Biochemist: What surface does this nanobody cover on its target, a DUF5606 domain-containing protein?

Target: MSLEKILSISGKPGLYVLKVQTRTGFVAESLLDGKKITVSLKSNVSLLSEISIYTYESEKPLAEIMQNIAKRENNGQTISHKEDNATLLSYFREVLPEYDEERVYASDVKKIVSWYNTLQEKGLLVADAPAVAEEDTTPTTEEVVAEKAKAPAKKAKAKKE

Starting nanobody: QVQLVESGGGSVQAGGSLRLSCAASGVPGNFRAMGWFRQAPGKQREFVAAILHLGGSTYYADSVKGRFTITRDNAKNTMYLQMDSLKPEDTAVYYCNAVKLNISGDLEEYWGQGTQVTVSS

Here is the predicted structure of the unmutated complex.
């Protein structure tokens, strides 16, 4: 599953797809209503590919969690983020038995299942999960002072490996 | 376990160049940011440069702007600092830093062990 272009924007509901990099920010398209917005370099924006979930021994990338849910649900929808906290936490224990129950809250699980259902509805989930590879090949590839930039920003670069 | 390993430090005459590398391993997904800090003897650790994952945006301390260039190779999970027109005041231990984002919004910091850069007159 590739979450490299999926954005969460603080203060805005739902998920967005990064469409165009500009010199002052980005153009993002809402997965809720398809409307495009300009996202400035100062906005509090997170790529889902940057997000991990605490486990007792380490952390797991959100993309791996999404793949696990997809396999469990046969690529269908999962439980609603509107379920009560006990139901959400119990469900998540089945998805990721090693999750750190002291550091992962019901509000985090609400985000995960809500985002999963949004991505599943839009057909953005990848069926060929690399979990079978069974290696920490999360590519693979910010710092305290980089937080002065808290806004994610982009320079035009020819990049990819 | 996330590990950051710096390399490329050494001694050079003023006006010279060095290229630092920071290789990351054990990373669960992508870092939100990577960067460089430095600490000269008897001084506080200071920011040098950073690069964000989103958009590849870069930031530099005023003292190095125009002389240093930070880049990242996501395929190798490695960040670089090209240091040109080096000055004696750039002499310091250079530390790699990386920031990881968690679902709850926590930012976790990781640090390398540092690599010495010495610039002689």
């Amino acid at each position: 599953m590739s979450l490299e272009k999926i954005l969460s924007i603080s203060g805005k509901p739902g998920l967005y797809v990064l469409k165009v990099q500009t010199r002052t920010g980005f153009v993002a398209e809402s997965l809720l209503d398809g409307k495009k917005i300009t996202v400035s370099l100062k906005s509090n924006v997170s790529l889902l590919s940057e997000i991990s979930i605490y486990t007792y021994e380490s952390e797991k990338p959100l993309a791996e969690i999404m793949q696990n849910i997809a396999k469990r649900e046969n690529n269908g929808q999962t439980i609603s983020h509107k379920e009560d906290n006990a139901t959400l936490l119990s469900y998540f224990r089945e998805v990721l038995p090693e999750y750190d129950e002291e550091r992962v809250y019901a509000s985090d699980v609400k985000k995960i299942v809500s985002w999963y259902n949004t991505l599943q509805e839009k057909g953005l989930l990848v069926a060929d999960a690399p979990a079978v590879a069974e290696e920490d090949t999360t590519p693979t590839t910010e710092e305290v002072v980089a937080e002065k930039a808290k806004a994610p920003a982009k320079k035009a670069k020819a990049k990819k490996e | 376990q996330v590990q950051l390993v710096e390399s490329g430090g050494g001694s050079v005459q003023a006006g010279g160049s060095l290229r630092l590398s920071c290789a990351a391993s054990g990373v669960p997904g992508n870092f939100r940011a990577m960067g460089w800090f430095r600490q000269a003897p008897g001084k506080q650790r200071e920011f040098v440069a950073a690069i964000l994952h989103l958009g590849g945006s870069t930031y530099y301390a005023d003292s190095v702007k125009g002389r240093f260039t930070i880049t990242r190779d996501n395929a190798k999970n490695t960040m670089y600092l090209q240091m040109d027109s080096l000055k004696p005041e750039d002499t310091a231990v250079y530390y790699c830093n990386a920031v990881k984002l968690n679902i709850s919004g926590d930012l976790e910091e990781y640090w390398g062990q540092g690599t010495q850069v010495t610039v002689s007159s």

Structural biologist: A patch of strands and short helices. CDR3 pairs with the backbone of target S52, CDR1 sits by target E50, and CDR2 lies against target L47. Numbering is sequential along each chain, not an antibody scheme. All structures and outcomes here are computed, not measured. Each trial starts from the best design so far, the parent.

Biochemist: Following G to L at position 55, how does binding compare?

Structural biologist: It is predicted to be better. This CDR2 glycine only grazes target Q21, whereas leucine packs against L18, Q21 and F26, probably burying exposed hydrophobic surface. This becomes the parent.

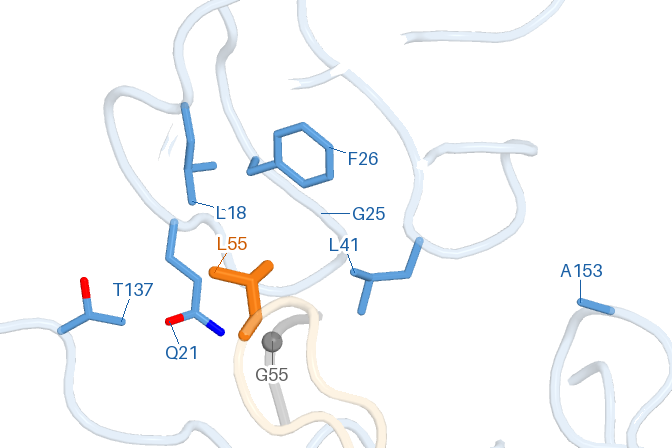
G to L at position 55 near target L18, Q21 and F26, with the old side chain gray, the new orange and target residues blue. Only one of the repeated predictions is pictured each time, with dashes for its possible hydrogen bonds; a bond that most other predictions lack is treated as absent in the text.

Biochemist: Evaluate S to I at position 57 with V to L at position 99.

Structural biologist: The pair is predicted to outperform the parent, and both carry forward. In CDR2, isoleucine packs on target L41, which serine only brushes; in CDR3, leucine just reaches target K154. The hydrophobic contact is a plausible reason, but neither swap is isolated.

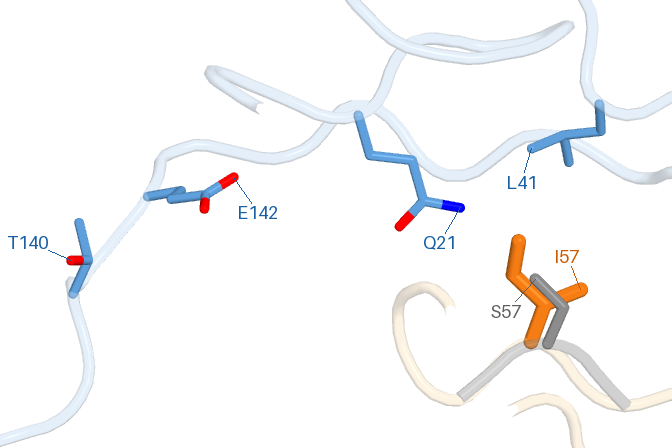
S to I at position 57 near target Q21 and L41.

Biochemist: Do F to Y at position 31 and A to R at position 50 compromise binding?

Structural biologist: No, the prediction matches the parent, which stays. Either CDR1 ring only skims target E50, and CDR2 position 50 finds no steady partner before or after.

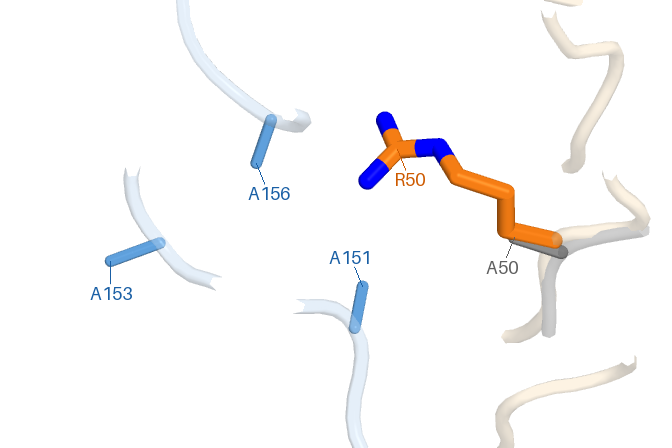
A to R at position 50 near target A151 and A153.

Biochemist: How do L to I at position 55 and S to E at position 104 alter recognition?

Structural biologist: Predicted recognition worsens sharply. Isoleucine, branched nearer the backbone, keeps target Q21 but loses L18 and F26. In CDR3, glutamate presses a negative charge against target D108, which serine hardly touches. Either could be costly.

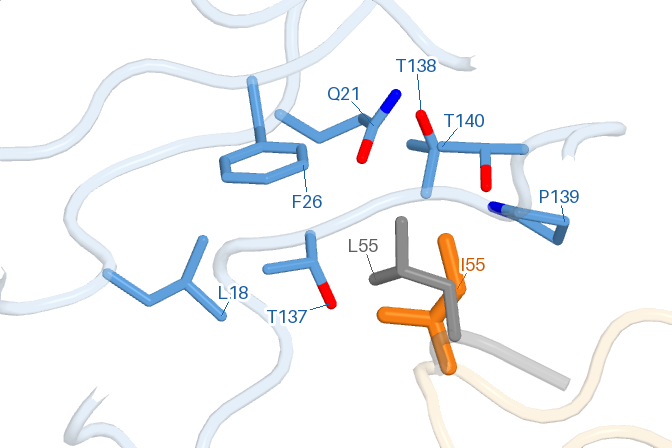
L to I at position 55 near target L18, Q21 and F26.

Biochemist: After A to W at position 50 and S to D at position 104, how does the binder compare?

Structural biologist: It is predicted to bind worse, although tryptophan gains packing on target K148. Aspartate makes only glancing contacts, including target D108. An acid may be unwelcome there, but the bulky tryptophan could also be responsible.

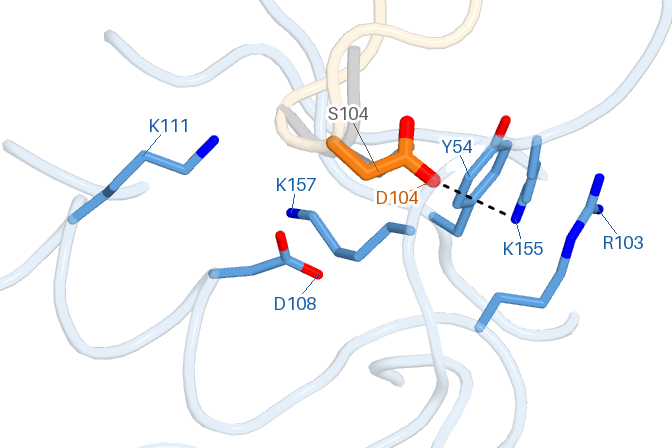
S to D at position 104 near target Y54, R103 and D108, with the old binder laid onto the new pose.

Biochemist: Assess I to L at position 57.

Structural biologist: It probably matches the parent, so isoleucine stays. Leucine keeps target L41 and adds P139, with no predicted benefit.

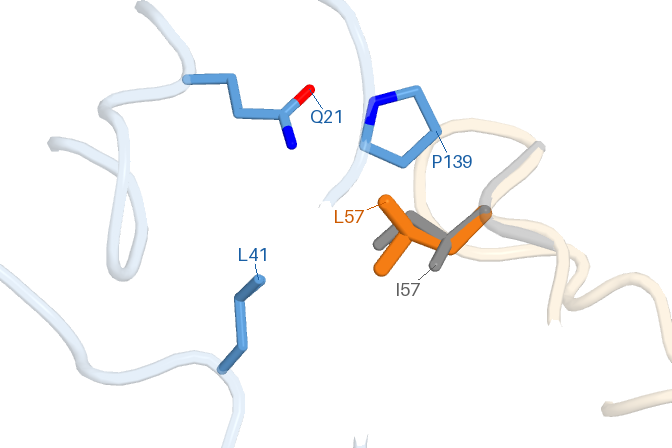
I to L at position 57 near target L41 and P139, with the old binder laid onto the new pose.

Biochemist: Do R to P at position 32 and L to I at position 55 compromise binding?

Structural biologist: Yes, severely in the prediction, which cannot place the binder reliably. The parent's R32, in CDR1, forms a salt bridge with target E50 and a hydrogen bond to the V45 backbone. Proline can supply neither, though losing leucine's fit at 55 may matter too.

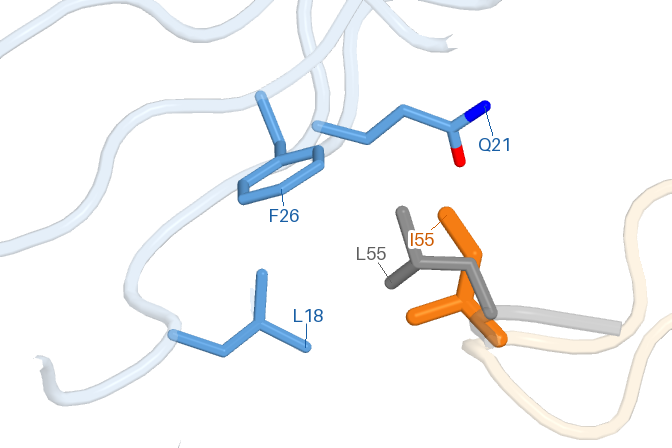
L to I at position 55 near target L18, Q21 and F26, with the variant laid onto the earlier pose.

Biochemist: How does P to H at position 28 alter recognition?

Structural biologist: Predicted recognition is about unchanged. This CDR1 residue trades target S52 and E59 for P61. Binder K100 gains a salt bridge with target E59 but loses a hydrogen bond to the E50 backbone, so the changes may cancel. Proline stays.

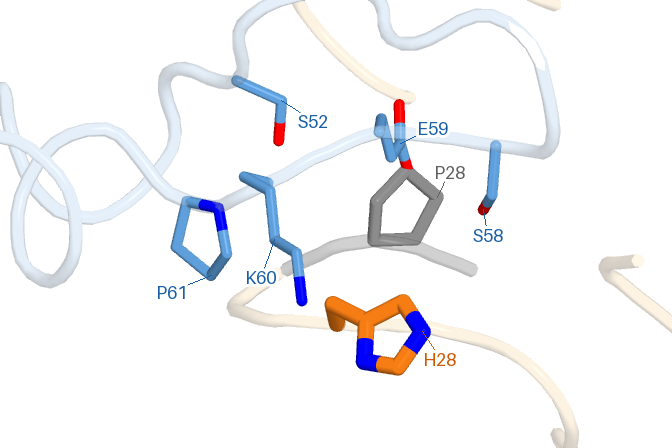
P to H at position 28 near target S52, E59 and P61.

Biochemist: Following L to I at position 54 and T to V at position 58, how does binding compare?

Structural biologist: It is predicted to be comparable, so neither CDR2 swap is kept. Isoleucine retains target L47 and adds F26, suggesting either hydrophobic shape fits. Valine gives up only a faint contact with target A149.

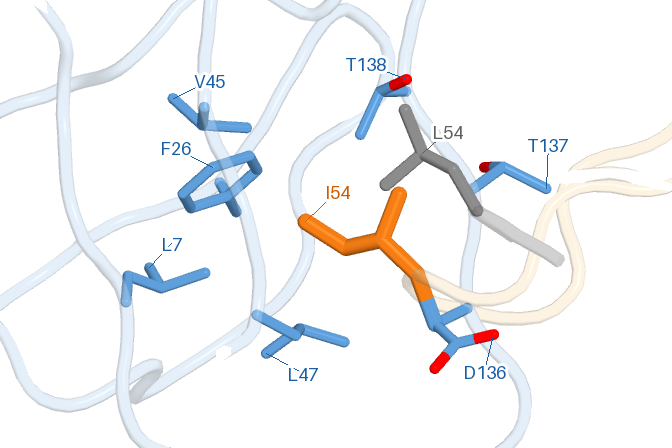
L to I at position 54 near target F26 and L47.

Biochemist: Evaluate L to W at position 101 with Y to T at position 110.

Structural biologist: This CDR3 pair is predicted to underperform the parent badly. Tryptophan keeps the backbone pairing with target S52 but loses leucine's packing on E50 and I51, perhaps through excess bulk. Threonine drops only a marginal contact with target E59. I suspect the tryptophan, but it isn't isolated.

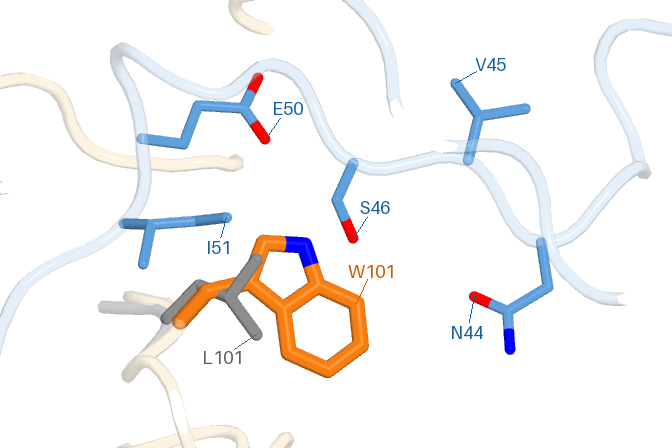
L to W at position 101 near target E50 and I51.

Biochemist: Do Y to F at position 59 and E to D at position 109 compromise binding?

Structural biologist: No, predicted binding matches the parent, which stays. Position 59 in CDR2 loses its packing on target A151, and 109 in CDR3 its light touch on K157. Both partners lie in the target's probably flexible tail, which may explain the indifference.

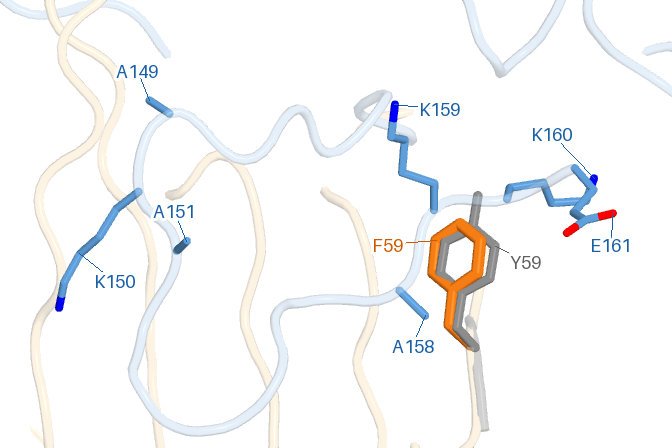
Y to F at position 59 near target A149 and A151.

Biochemist: How do H to R at position 53 and S to N at position 104 alter recognition?

Structural biologist: Predicted recognition improves, giving a new parent. In CDR2, histidine hydrogen-bonds to target E4 and S49 and packs on L47 and E50; arginine keeps L47 and makes a salt bridge with E4. Asparagine goes beyond serine's light contacts, packing on target Y54 and Y105 and hydrogen-bonding to the R103 backbone without adding charge near D108. Either swap may contribute.

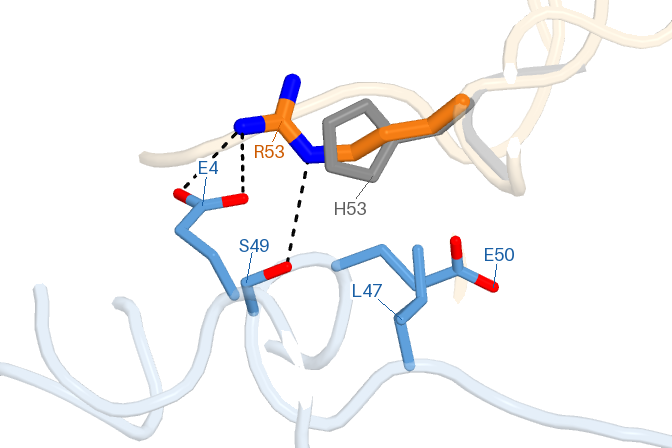
H to R at position 53 near target E4, L47 and E50, with the old binder laid onto the new pose.

Biochemist: After R to I at position 32 and R to L at position 53, how does the binder compare?

Structural biologist: It is predicted to bind far worse, and no dependable arrangement emerges. Hydrophobic side chains cannot replace the salt bridges to target E50 and E4, so this acidic region probably loses its charge complement.

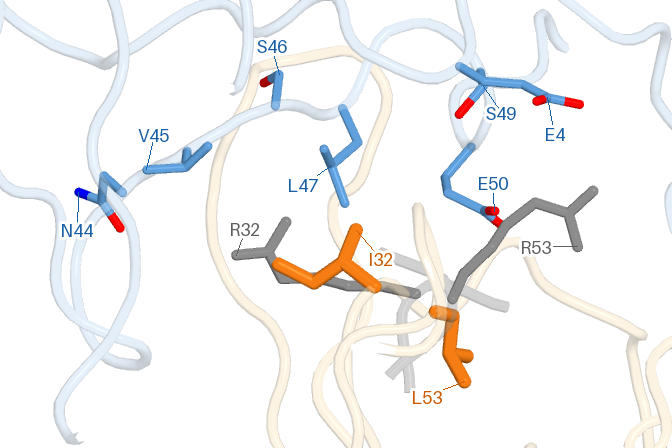
R to I at position 32 and R to L at position 53 near target E4, V45 and E50.

Biochemist: Assess Y to F at position 110.

Structural biologist: It probably matches the parent, and tyrosine stays. Removing the hydroxyl costs only a slight contact with target E59.

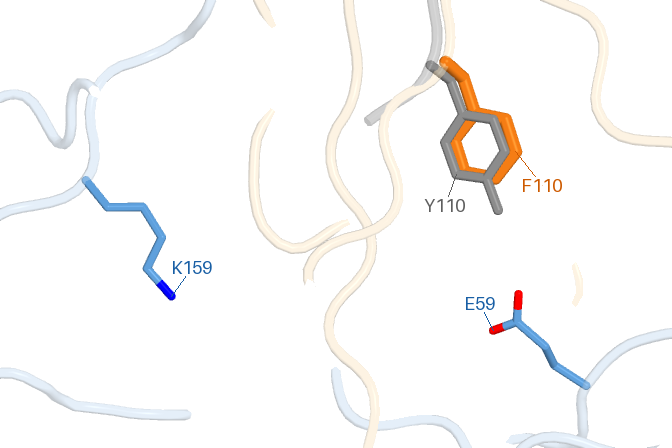
Y to F at position 110 near target E59 and K159.

Biochemist: Does I to Q at position 57 compromise binding?

Structural biologist: No, the prediction is level with the parent, which stays. Glutamine still packs on target L41, so reach may matter more here than hydrophobicity.

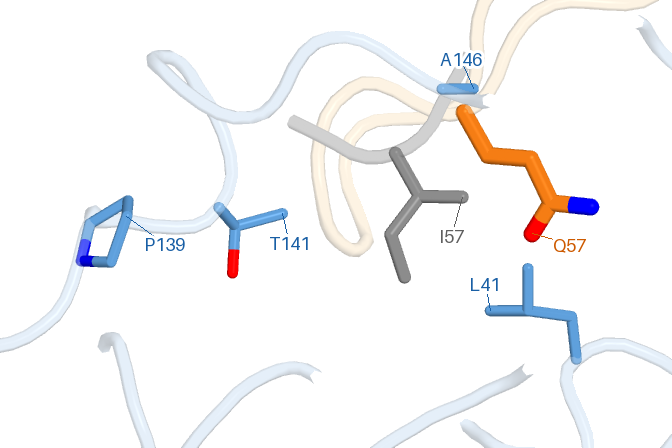
I to Q at position 57 near target L41 and P139.

Biochemist: How does I to F at position 57 alter recognition?

Structural biologist: Predicted recognition is essentially unchanged, so isoleucine remains. The ring keeps target L41 and adds Q21, G25 and A149. The contacts don't explain why that brings no gain.

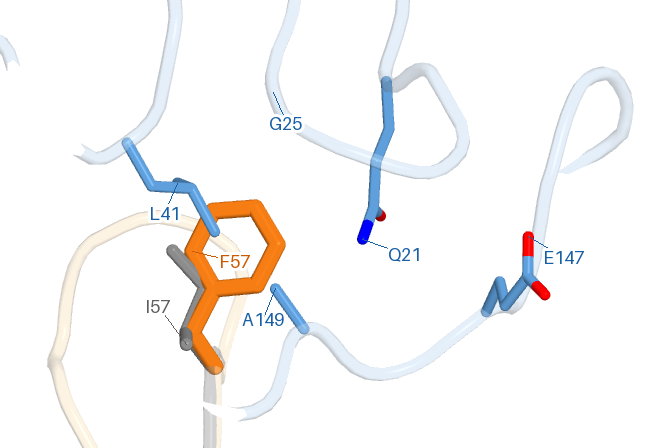
I to F at position 57 near target Q21, G25 and L41, with the old binder laid onto the new pose.

Biochemist: Following R to Y at position 32 and L to N at position 55, how does binding compare?

Structural biologist: It is predicted to be far worse. Tyrosine merely grazes target V45 and E50, losing arginine's hydrogen bond and salt bridge. Asparagine hydrogen-bonds to target Q21 and the T22 backbone but abandons L18 and F26. The new bonds apparently cannot offset the combined losses.

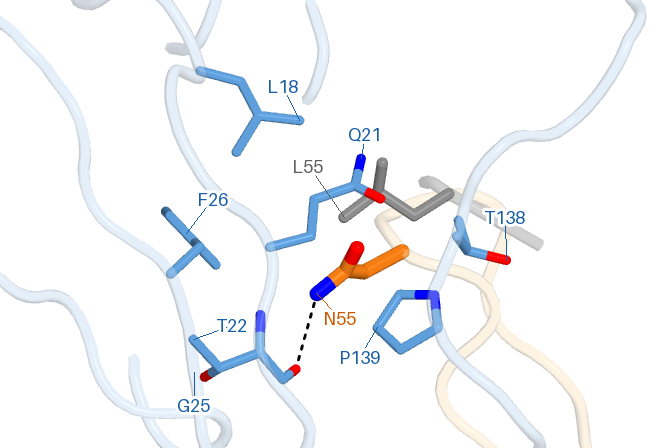
L to N at position 55 near target L18, Q21, T22 and F26.

Biochemist: Which design is best overall?

Structural biologist: The one carrying R53, L55, I57, L99 and N104. It is predicted to bind far better than the start, with a confidently modelled interface.

Final nanobody: QVQLVESGGGSVQAGGSLRLSCAASGVPGNFRAMGWFRQAPGKQREFVAAILRLLGITYYADSVKGRFTITRDNAKNTMYLQMDSLKPEDTAVYYCNALKLNINGDLEEYWGQGTQVTVSS

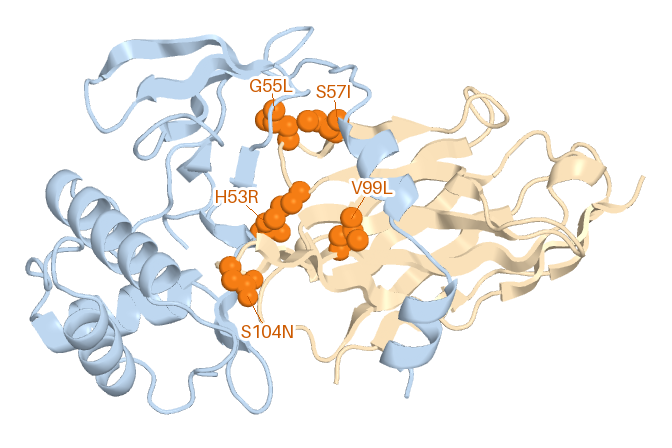
The whole final complex, target pale blue and binder pale orange, with side chains that differ from the start as orange spheres.

Biochemist: What does this target want from a binder?

Structural biologist: The predictions favor a CDR3 paired with the backbone of target S52, with binder L101 against target I51 and binder I103 among target I51, I53, I112 and W115, though I103 is never varied. They favor leucine at binder position 55 for target L18 and F26, the only gain traced to a single swap, and a hydrophobic residue at 54 for target L47. Arginines at 32 and 53 complement target E50 and E4, and neutral asparagine at 104 suits target Y54 and Y105. Position 57 accepts varied side chains that reach target L41.

They argue against replacing those arginines with uncharged residues, putting isoleucine or asparagine at 55, placing tryptophan at 101, or bringing an acid at 104 near target D108. Each of those warnings rests on paired swaps, so the individual costs remain uncertain.